User: The target is an ATPase from Ktedonobacteria.

Target sequence: MRLERSIAIARPIEVVFAYVTTMDNVKSWLPVKDIRAVSEGPMRVGATYAQTAVFMGRQFDSTIEVTRYEPPRLFAFKMIHGPFPLANTMTFAPTPDGGTMLTVIGEAEPGNALNFVGPLVTPIVKKQLENQVSALKQAIEVRPAG

Starting binder sequence: SKEIEALLEALQEEYQAADFMYLLLILVLKQLKQQKEELKKEAEENGSDVEEQIEQYEEKEEAFEKKKEEYKKETEELEPAIEAVKKIVKKLSQ

Predicted structure:
């Protein structure tokens, strides 16, 4: 399953990319209670982070691994431990008015469980992606230009 | 030991996956029931015959309800195994 959503953010590409790739900000745009680095060193391909996500009032522990890191245009990660196989790719492109077009691509690797519910899960995942991009826009745009 | 800790992690991951699927099926069933009600409303307004489509929705509902209960049963079966292995891990750490 592969779904994508795009949104225009009225901030320069470097600001948007830095916000998204700063893990302390994840709680502002994902239903994540906390996140911490597992790997040592800076954000890079192969860096890993442990997080506790909240879904329908329950907590789920997961670990993500960065698979692409190409500032300021590309950031991607995959879940290497967690309740389901998920990959997320985010692309950033400047707009003519000095803003950023953010595109979020969510991919779930085929598993017997997800294949079973497949088509009926799509609207739920679309809503989650809409919430994700809207929350990012709101979080980034309300910060002081600085 | 590493082997017992790896077993605990595997059991906990199975629990989380089953529990996630249980919750997801609650949402999927809610959405399926809403789609069925919307179809009934549209058919009533247009005078359309939708009995076959309603039956298809109900068959999917039954299958998903069964699967939801299977995931719930899986989590309930995993709980005592996880607890037993946790006790072993705790004893070996002393």
């Amino acid at each position: 399953m592969r779904l994508e959503r795009s949104i225009a953010i009225a901030r320069p590409i470097e600001v948007v990319f830095a916000y998204v790739t700063t893990m302390d900000n994840v709680k502002s745009w994902l239903p994540v209670k906390d996140i911490r680095a597992v790997s040592e060193g800076p954000m890079r391909v192969g860096a890993t982070y442990a997080q506790t996500a909240v879904f329908m009032g329950r907590q789920f522990d997961s670990t993500i691994e960065v698979t692409r890191y190409e500032p300021p245009r590309l950031f991607a990660f995959k879940m290497i431990h967690g309740p389901f196989p998920l990959a997320n790719t985010m692309t950033f492109a400047p707009t003519p008015d000095g803003g950023t077009m953010l595109t979020v691509i969510g991919e779930a690797e085929p598993g017997n469980a997800l294949n079973f519910v497949g088509p009926l899960v799509t609207p739920i995942v679309k809503k989650q992606l809409e919430n994700q991009v809207s929350a990012l826009k709101q979080a980034i745009e309300v910060r002081p230009a600085g | 030991s590493k082997e017992i800790e790896a077993l605990l992690e595997a059991l906990q991951e199975e629990y989380q996956a089953a529990d996630f699927m249980y919750l997801l099926l609650i949402l999927v069933l809610k959405q399926l029931k809403q789609q069925k009600e919307e179809l009934k409303k549209e058919a009533e307004e247009n005078g359309s015959d939708v009995e076959e489509q309603i039956e298809q929705y109900e068959e999917k509902e039954e299958a998903f309800e069964k699967k939801k209960e299977e995931y719930k049963k899986e989590t309930e079966e995993l709980e005592p195994a996880i607890e037993a292995v946790k006790k072993i891990v705790k004893k070996l750490s002393q």

Expert: Every structure and outcome here is a computed prediction, with no laboratory measurement behind it.

User: Would the binder mutations Leu23→Phe/Leu27→Phe/Gln31→Trp/Tyr71→Phe hurt its grip on the target?

Expert: Yes, predicted binding weakens sharply. Both original leucines rest against target Phe55 and Met56, and Gln31 meets target Pro123. The larger rings may crowd this surface, but the variant cannot be placed reliably enough to tell.

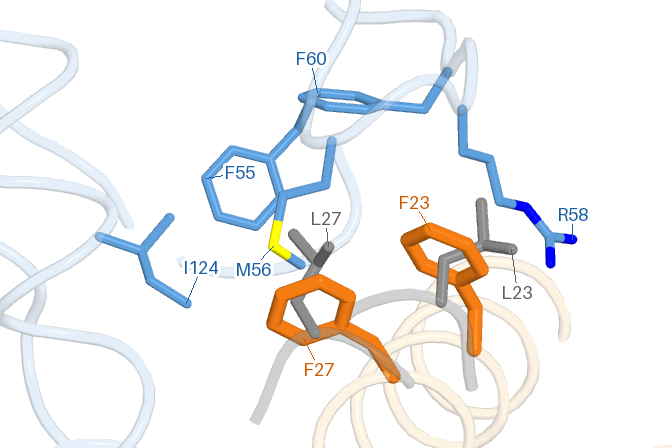
Leu23→Phe/Leu27→Phe near target Phe55, Met56 and Phe60, with old side chains gray, new ones orange and target residues blue. Only one of the repeated predictions is pictured each time, with dashes for its possible hydrogen bonds; the description keeps to bonds found in a majority of the models.

User: Does Glu13→Arg/Leu27→Tyr/Gln31→Thr/Leu32→Phe render the binder less effective?

Expert: Yes, it is predicted to be less effective. Arg13 keeps the hydrogen bond to target His81, but Tyr27 loses target Phe55, Thr31 leaves target Pro123, and binder Ile26 slips off target Met56. Poorer hydrophobic packing may be responsible.

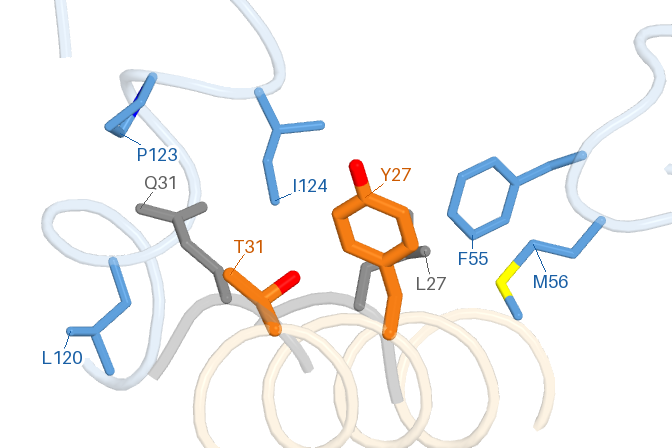
Leu27→Tyr/Gln31→Thr near target Phe55, Met56 and Pro123.

User: Which binds more strongly, Glu13→Asp/Asp19→Trp/Lys60→Leu/Phe64→Val or the starting design?

Expert: The variant is predicted to be stronger and becomes the current lead. The shorter Asp13 hydrogen-bonds to the backbone of target Gly82 instead of target His81. Trp19 gives up a salt bridge to target Arg58 but still lies against it and target Phe60, where a broad ring plausibly buries more surface. Leu60 makes no steady contact, and Val64 only grazes the target. No single mutation can be credited.

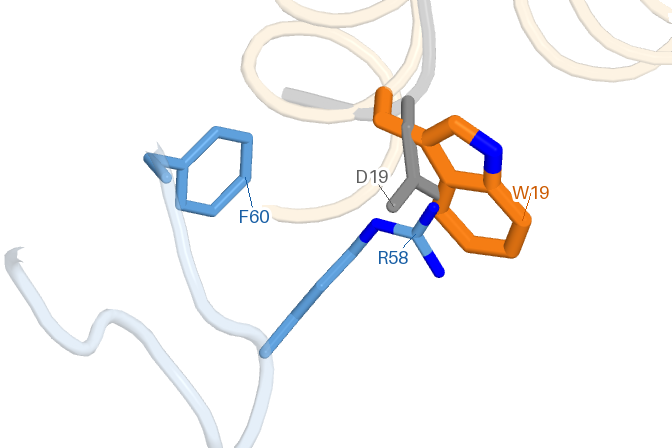
Asp19→Trp beside target Arg58 and Phe60.

User: In the next round, is Asp13→Ser/Tyr15→Arg/Lys67→Asp/Tyr71→Phe a gain in affinity?

Expert: No, predicted affinity falls steeply. Ser13 loses the bond to target Gly82, and binder Glu9 leaves target His81, which may loosen that end of the helix. Asp67 also sets a negative charge against hydrophobic target Phe116.

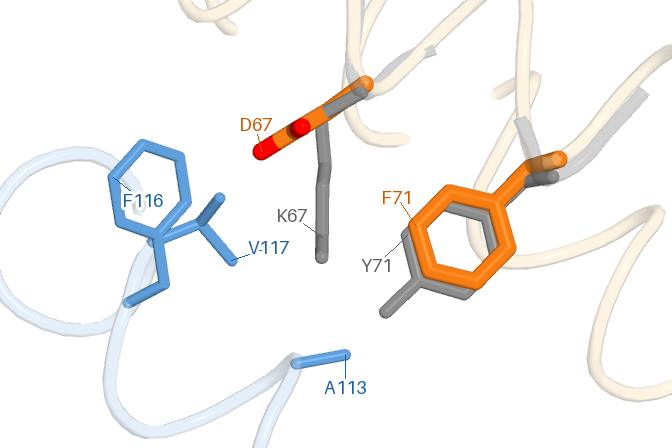
Lys67→Asp/Tyr71→Phe near target Ala113, Phe116 and Val117.

User: Might Asp13→Tyr/Gln16→Val/Leu32→Val/Tyr71→Leu bind more poorly?

Expert: Yes, much poorer binding is expected, and no dependable complex emerges. In the current lead, Asp13 and Gln16 hydrogen-bond to the target backbone at Gly82 and Asp61. Valine's side chain cannot form such a bond, and tyrosine is probably too long to replace aspartate.

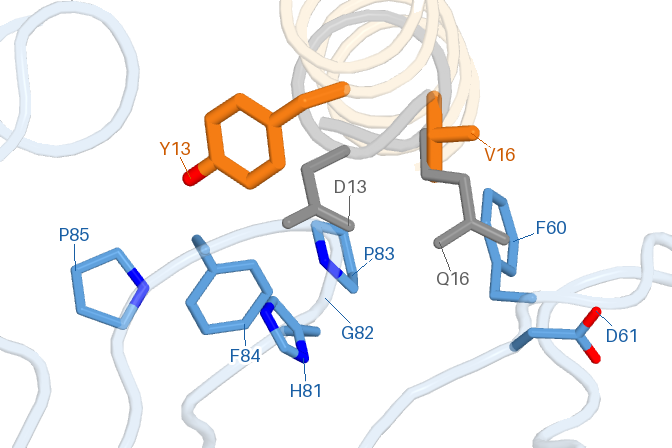
Gln16→Val/Asp13→Tyr near target Asp61, His81 and Gly82.

User: Is Trp19→Gln/Phe20→Tyr/Leu23→Met/Gln31→Tyr a poorer binder than the current lead?

Expert: Yes, it is predicted to be poorer. Positions 19, 20 and 23 keep their partners, although binder Leu24 loses target Phe55. Glutamine may cover target Arg58 and Phe60 less well than tryptophan, but the contacts explain little.

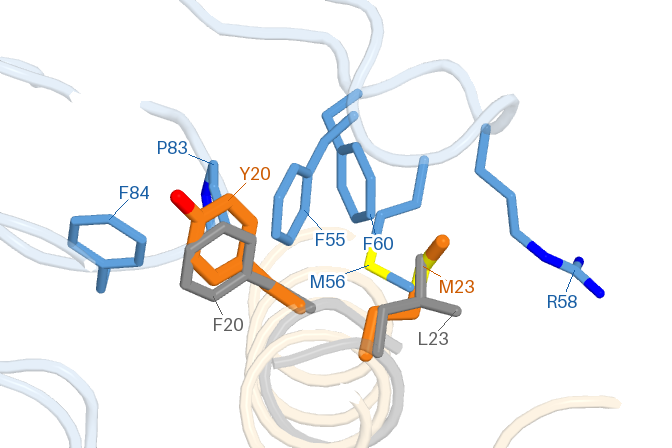
Leu23→Met/Phe20→Tyr near target Phe55, Phe60 and Phe84.

User: Would Gln12→His/Phe20→Tyr/Tyr71→Leu/Thr75→Ala hurt the binder's grip?

Expert: No, predicted binding improves, and this becomes the current lead. Tyr20 stays among target Phe55, Phe60 and Phe84 and also touches target Pro83, while binder Val28 gains target Val121 and Ile124. His12 brushes target Asp61, Leu71 leaves target Ala113, and Ala75 has no steady contact. Snugger packing may help, but Tyr20 and Leu71 each appeared in a losing variant, so the combination seems to matter.

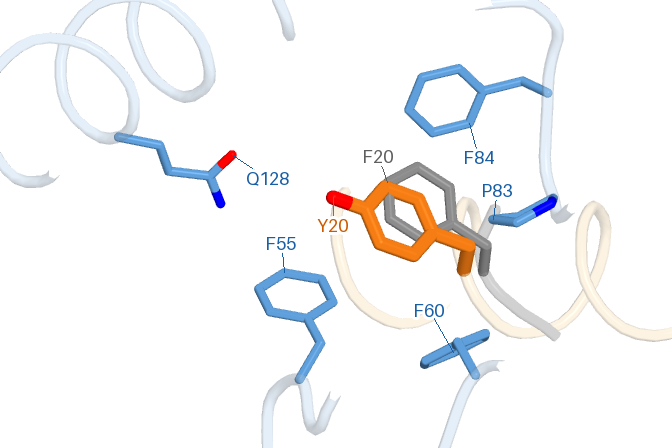
Phe20→Tyr among target Phe55, Phe60, Pro83 and Phe84.

User: Does Glu9→Ala/Leu24→Lys/Leu25→Met/Leu27→Thr make the binder less effective?

Expert: Yes, far less effective in the prediction, which finds no trustworthy placement. Leu24 and Leu27 both pack against target Phe55 in the current lead. Putting a charge and a small polar group on that oily surface is a plausible cause.

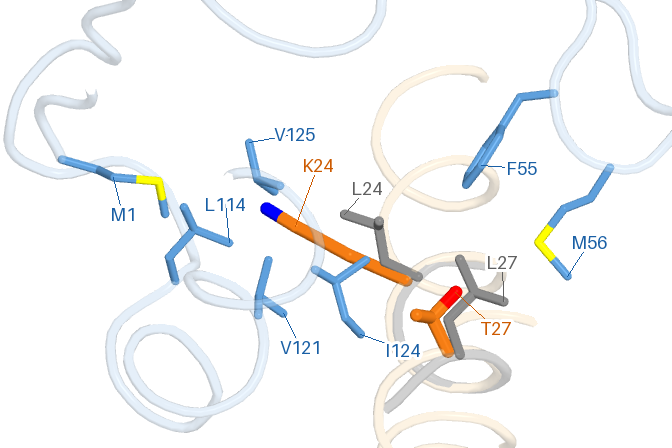
Leu24→Lys/Leu27→Thr, overlaid on the current lead's pose, near target Phe55, Met56 and Ile124.

User: How does Glu9→Met/Tyr20→Trp/Val28→Ala/Leu32→Asn rank against the current lead?

Expert: The current lead is predicted to bind more strongly. Trp20 keeps tyrosine's partners, and binder Asp13 gains a hydrogen bond to target His81. However, Ala28 holds only target Leu120, losing Val121 and Ile124, perhaps because a methyl group cannot fill the space.

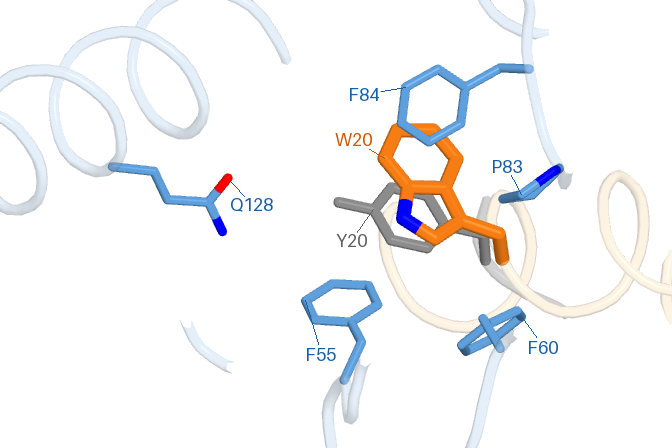
Tyr20→Trp among target Phe55, Phe60, Pro83 and Phe84.

User: Does Asp13→Met/Trp19→Ala/Leu60→Phe/Ala63→Glu raise affinity?

Expert: No, computed affinity drops greatly. Met13 touches target His81 but forfeits the bond to target Gly82, and Ala19 no longer reaches target Arg58. The new residues at binder positions 60 and 63 pack on target Phe116, apparently without making up the loss.

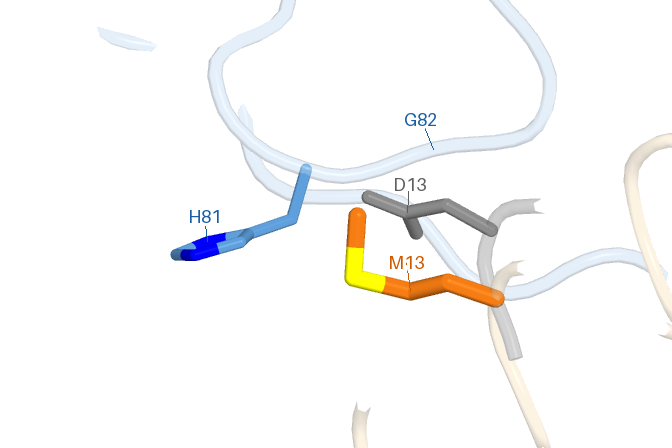
Asp13→Met beside target His81 and Gly82.

User: Might Met21→Lys/Leu24→Tyr/Leu25→His/Val28→Leu be expected to bind more poorly?

Expert: Yes, much more poorly, by prediction. Tyr24 gains target Ile124, Val125 and a hydrogen bond to target Gln128. Yet Leu28 trades target Val121 and Ile124 for Val117, His25 only skims that valine, and Lys21 brings charge to target Leu114. The new bond does not seem to offset the poorer hydrophobic match.

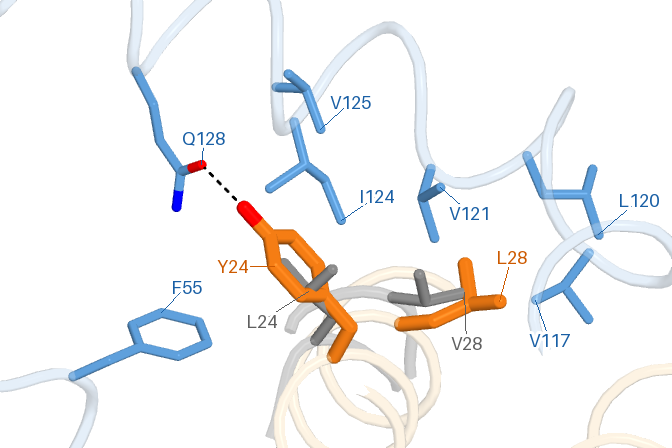
Leu24→Tyr/Val28→Leu near target Phe55, Val121, Ile124 and Gln128.

User: Is His12→Thr/Tyr15→Leu/Leu25→Lys/Leu27→Ala a poorer binder?

Expert: Yes, the prediction is poorer. Lys25 leaves target Val117, and Ala27 keeps target Met56 but loses Phe55 and Ile124. Binder positions 12 and 15 had only glancing contacts, so the missing leucines are the likelier cause.

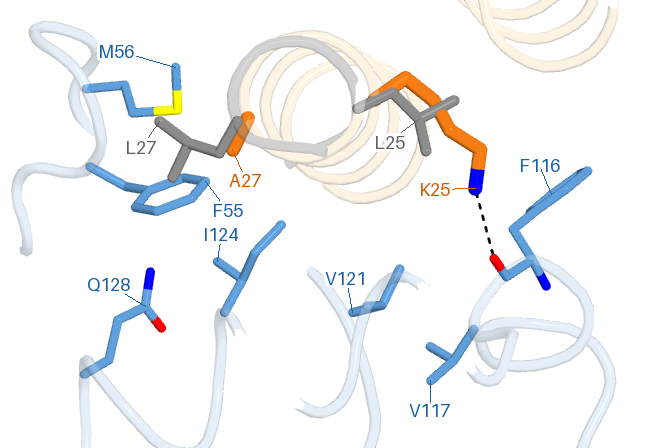
Leu27→Ala/Leu25→Lys near target Phe55, Met56, Val117 and Ile124.

User: Would Met21→Val/Leu23→Ala/Leu27→Met/Gln31→His hurt the grip?

Expert: Yes, it should weaken predicted binding. Val21 and Met27 preserve their contacts, and His31 packs on target Ile124 while binder Val28 loses it. Ala23 falls short of target Arg58 and Phe60, possibly leaving a gap that leucine filled.

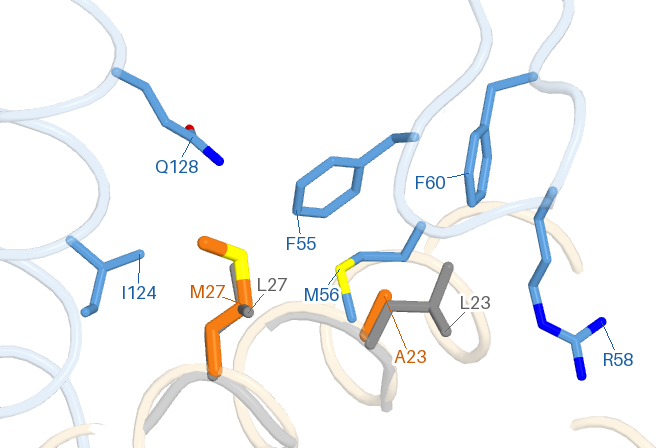
Leu27→Met/Leu23→Ala near target Phe55, Met56, Arg58 and Phe60.

User: Does Gln16→His/Ala17→Gly/Leu27→Asn/Leu32→Phe render the binder less effective?

Expert: Yes, it is modelled as far less effective. His16 loses target Pro83 and the bond to target Asp61, Gly17 hardly meets that proline, and Asn27 loses target Phe55. Glycine may also destabilize the helix.

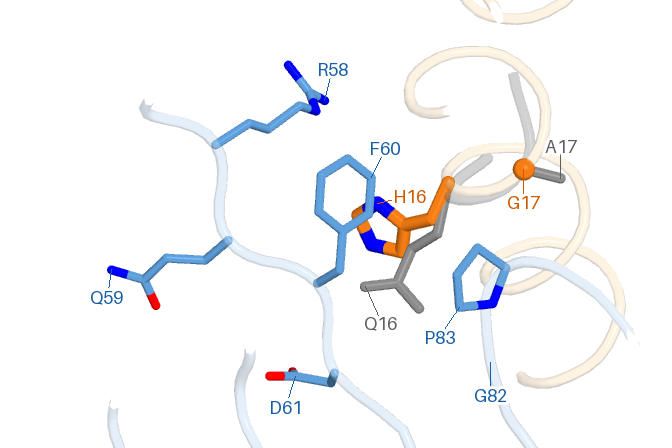
Gln16→His/Ala17→Gly near target Phe60, Asp61 and Pro83.

User: Which is stronger, Leu24→Val/Gln31→Phe/Leu60→Phe/Ala63→Leu or the current lead?

Expert: The current lead is predicted to be stronger. Val24 keeps target Phe55 and picks up target Val121, which binder Val28 loses. The new phenylalanines both touch target Leu120. These contacts do not clearly explain the decline.

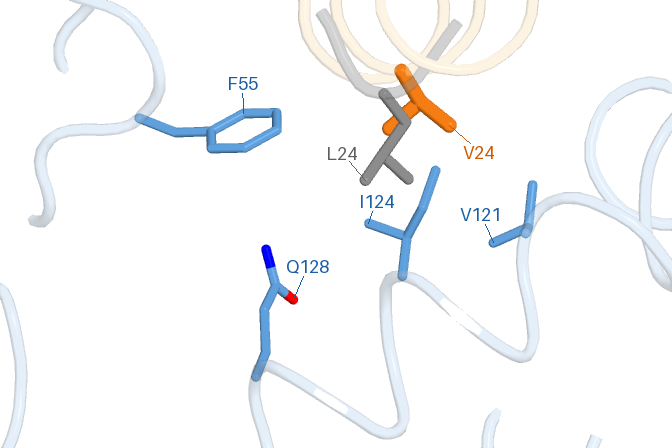
Leu24→Val near target Phe55, Val121 and Ile124.

User: Is Gln16→Gly/Tyr20→Trp/Met21→Lys/Ile26→Val a gain in affinity?

Expert: No, predicted affinity is greatly reduced. Gly16 has no side chain to bond with target Asp61. Trp20 extends to target Pro110, but binder Leu25 moves from target Val117 to Leu114, and binder Val28 loses target Val121 and Ile124, suggesting a less well seated helix.

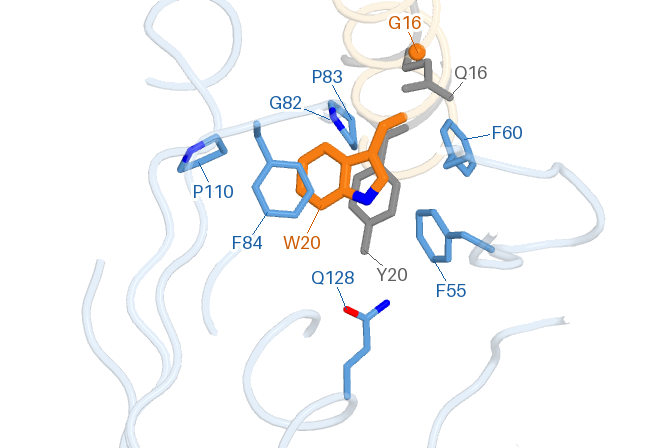
Tyr20→Trp/Gln16→Gly near target Phe60, Pro83, Phe84 and Pro110.

User: Might Glu9→Asp/Tyr20→Thr/Leu24→Pro/Ala63→Thr bind more poorly?

Expert: Yes, far poorer binding is expected. Thr20 loses target Phe55. Pro24 gains target Met56 and Val121, but proline tends to kink helices, which could explain why binder Ile26, Leu27 and Val28 all lose contacts.

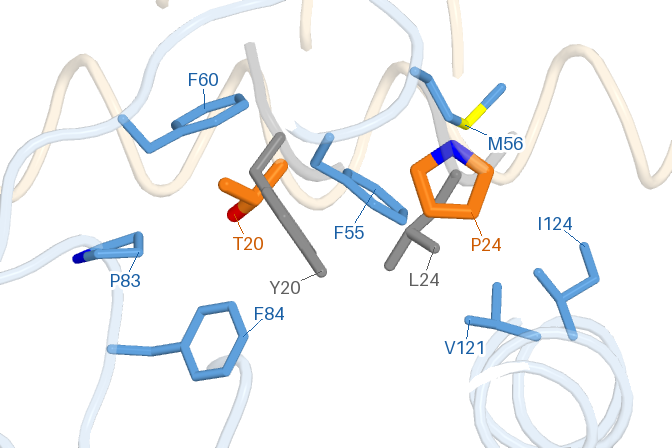
Tyr20→Thr/Leu24→Pro near target Phe55, Met56 and Val121.

User: Which design is best overall?

Expert: The current lead, which combines Glu13→Asp/Asp19→Trp/Lys60→Leu/Phe64→Val with Gln12→His/Phe20→Tyr/Tyr71→Leu/Thr75→Ala. It is predicted to bind far better than the starting design, with a confidently modelled interface.

Final binder sequence: SKEIEALLEALHDEYQAAWYMYLLLILVLKQLKQQKEELKKEAEENGSDVEEQIEQYEELEEAVEKKKEELKKEAEELEPAIEAVKKIVKKLSQ

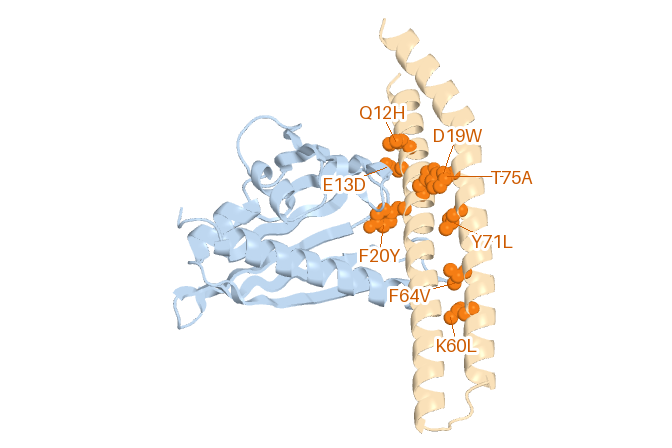
The final complex, with the target pale blue, the binder pale orange and side chains that differ from the start as orange spheres.

User: What does this target want from a binder?

Expert: The predictions favor a helix with polar anchors followed by a hydrophobic face, though the mutations came in groups, so individual preferences are inferred. Binder Asp13 and Gln16 hydrogen-bond to the target backbone at Gly82 and Asp61, with binder Glu9 and Ala17 resting on target His81 and Pro83. Binder Trp19 covers target Arg58 and Phe60, and binder Tyr20 sits among target Phe55, Phe60, Pro83 and Phe84.

Further along, medium-sized hydrophobic side chains fare best. Binder Leu23, Leu24, Ile26 and Leu27 surround target Phe55 and Met56, binder Met21 and Leu25 meet target Leu114 and Val117, and binder Val28 fits target Leu120, Val121 and Ile124. The binder's second helix adds a little, with Leu60 on target Leu120 and Lys67 on target Phe116.

The predictions argue against losing either backbone hydrogen bond, placing glycine or proline in the main helix, and putting charged, very small or bulky aromatic side chains at binder positions 21 and 23 through 28.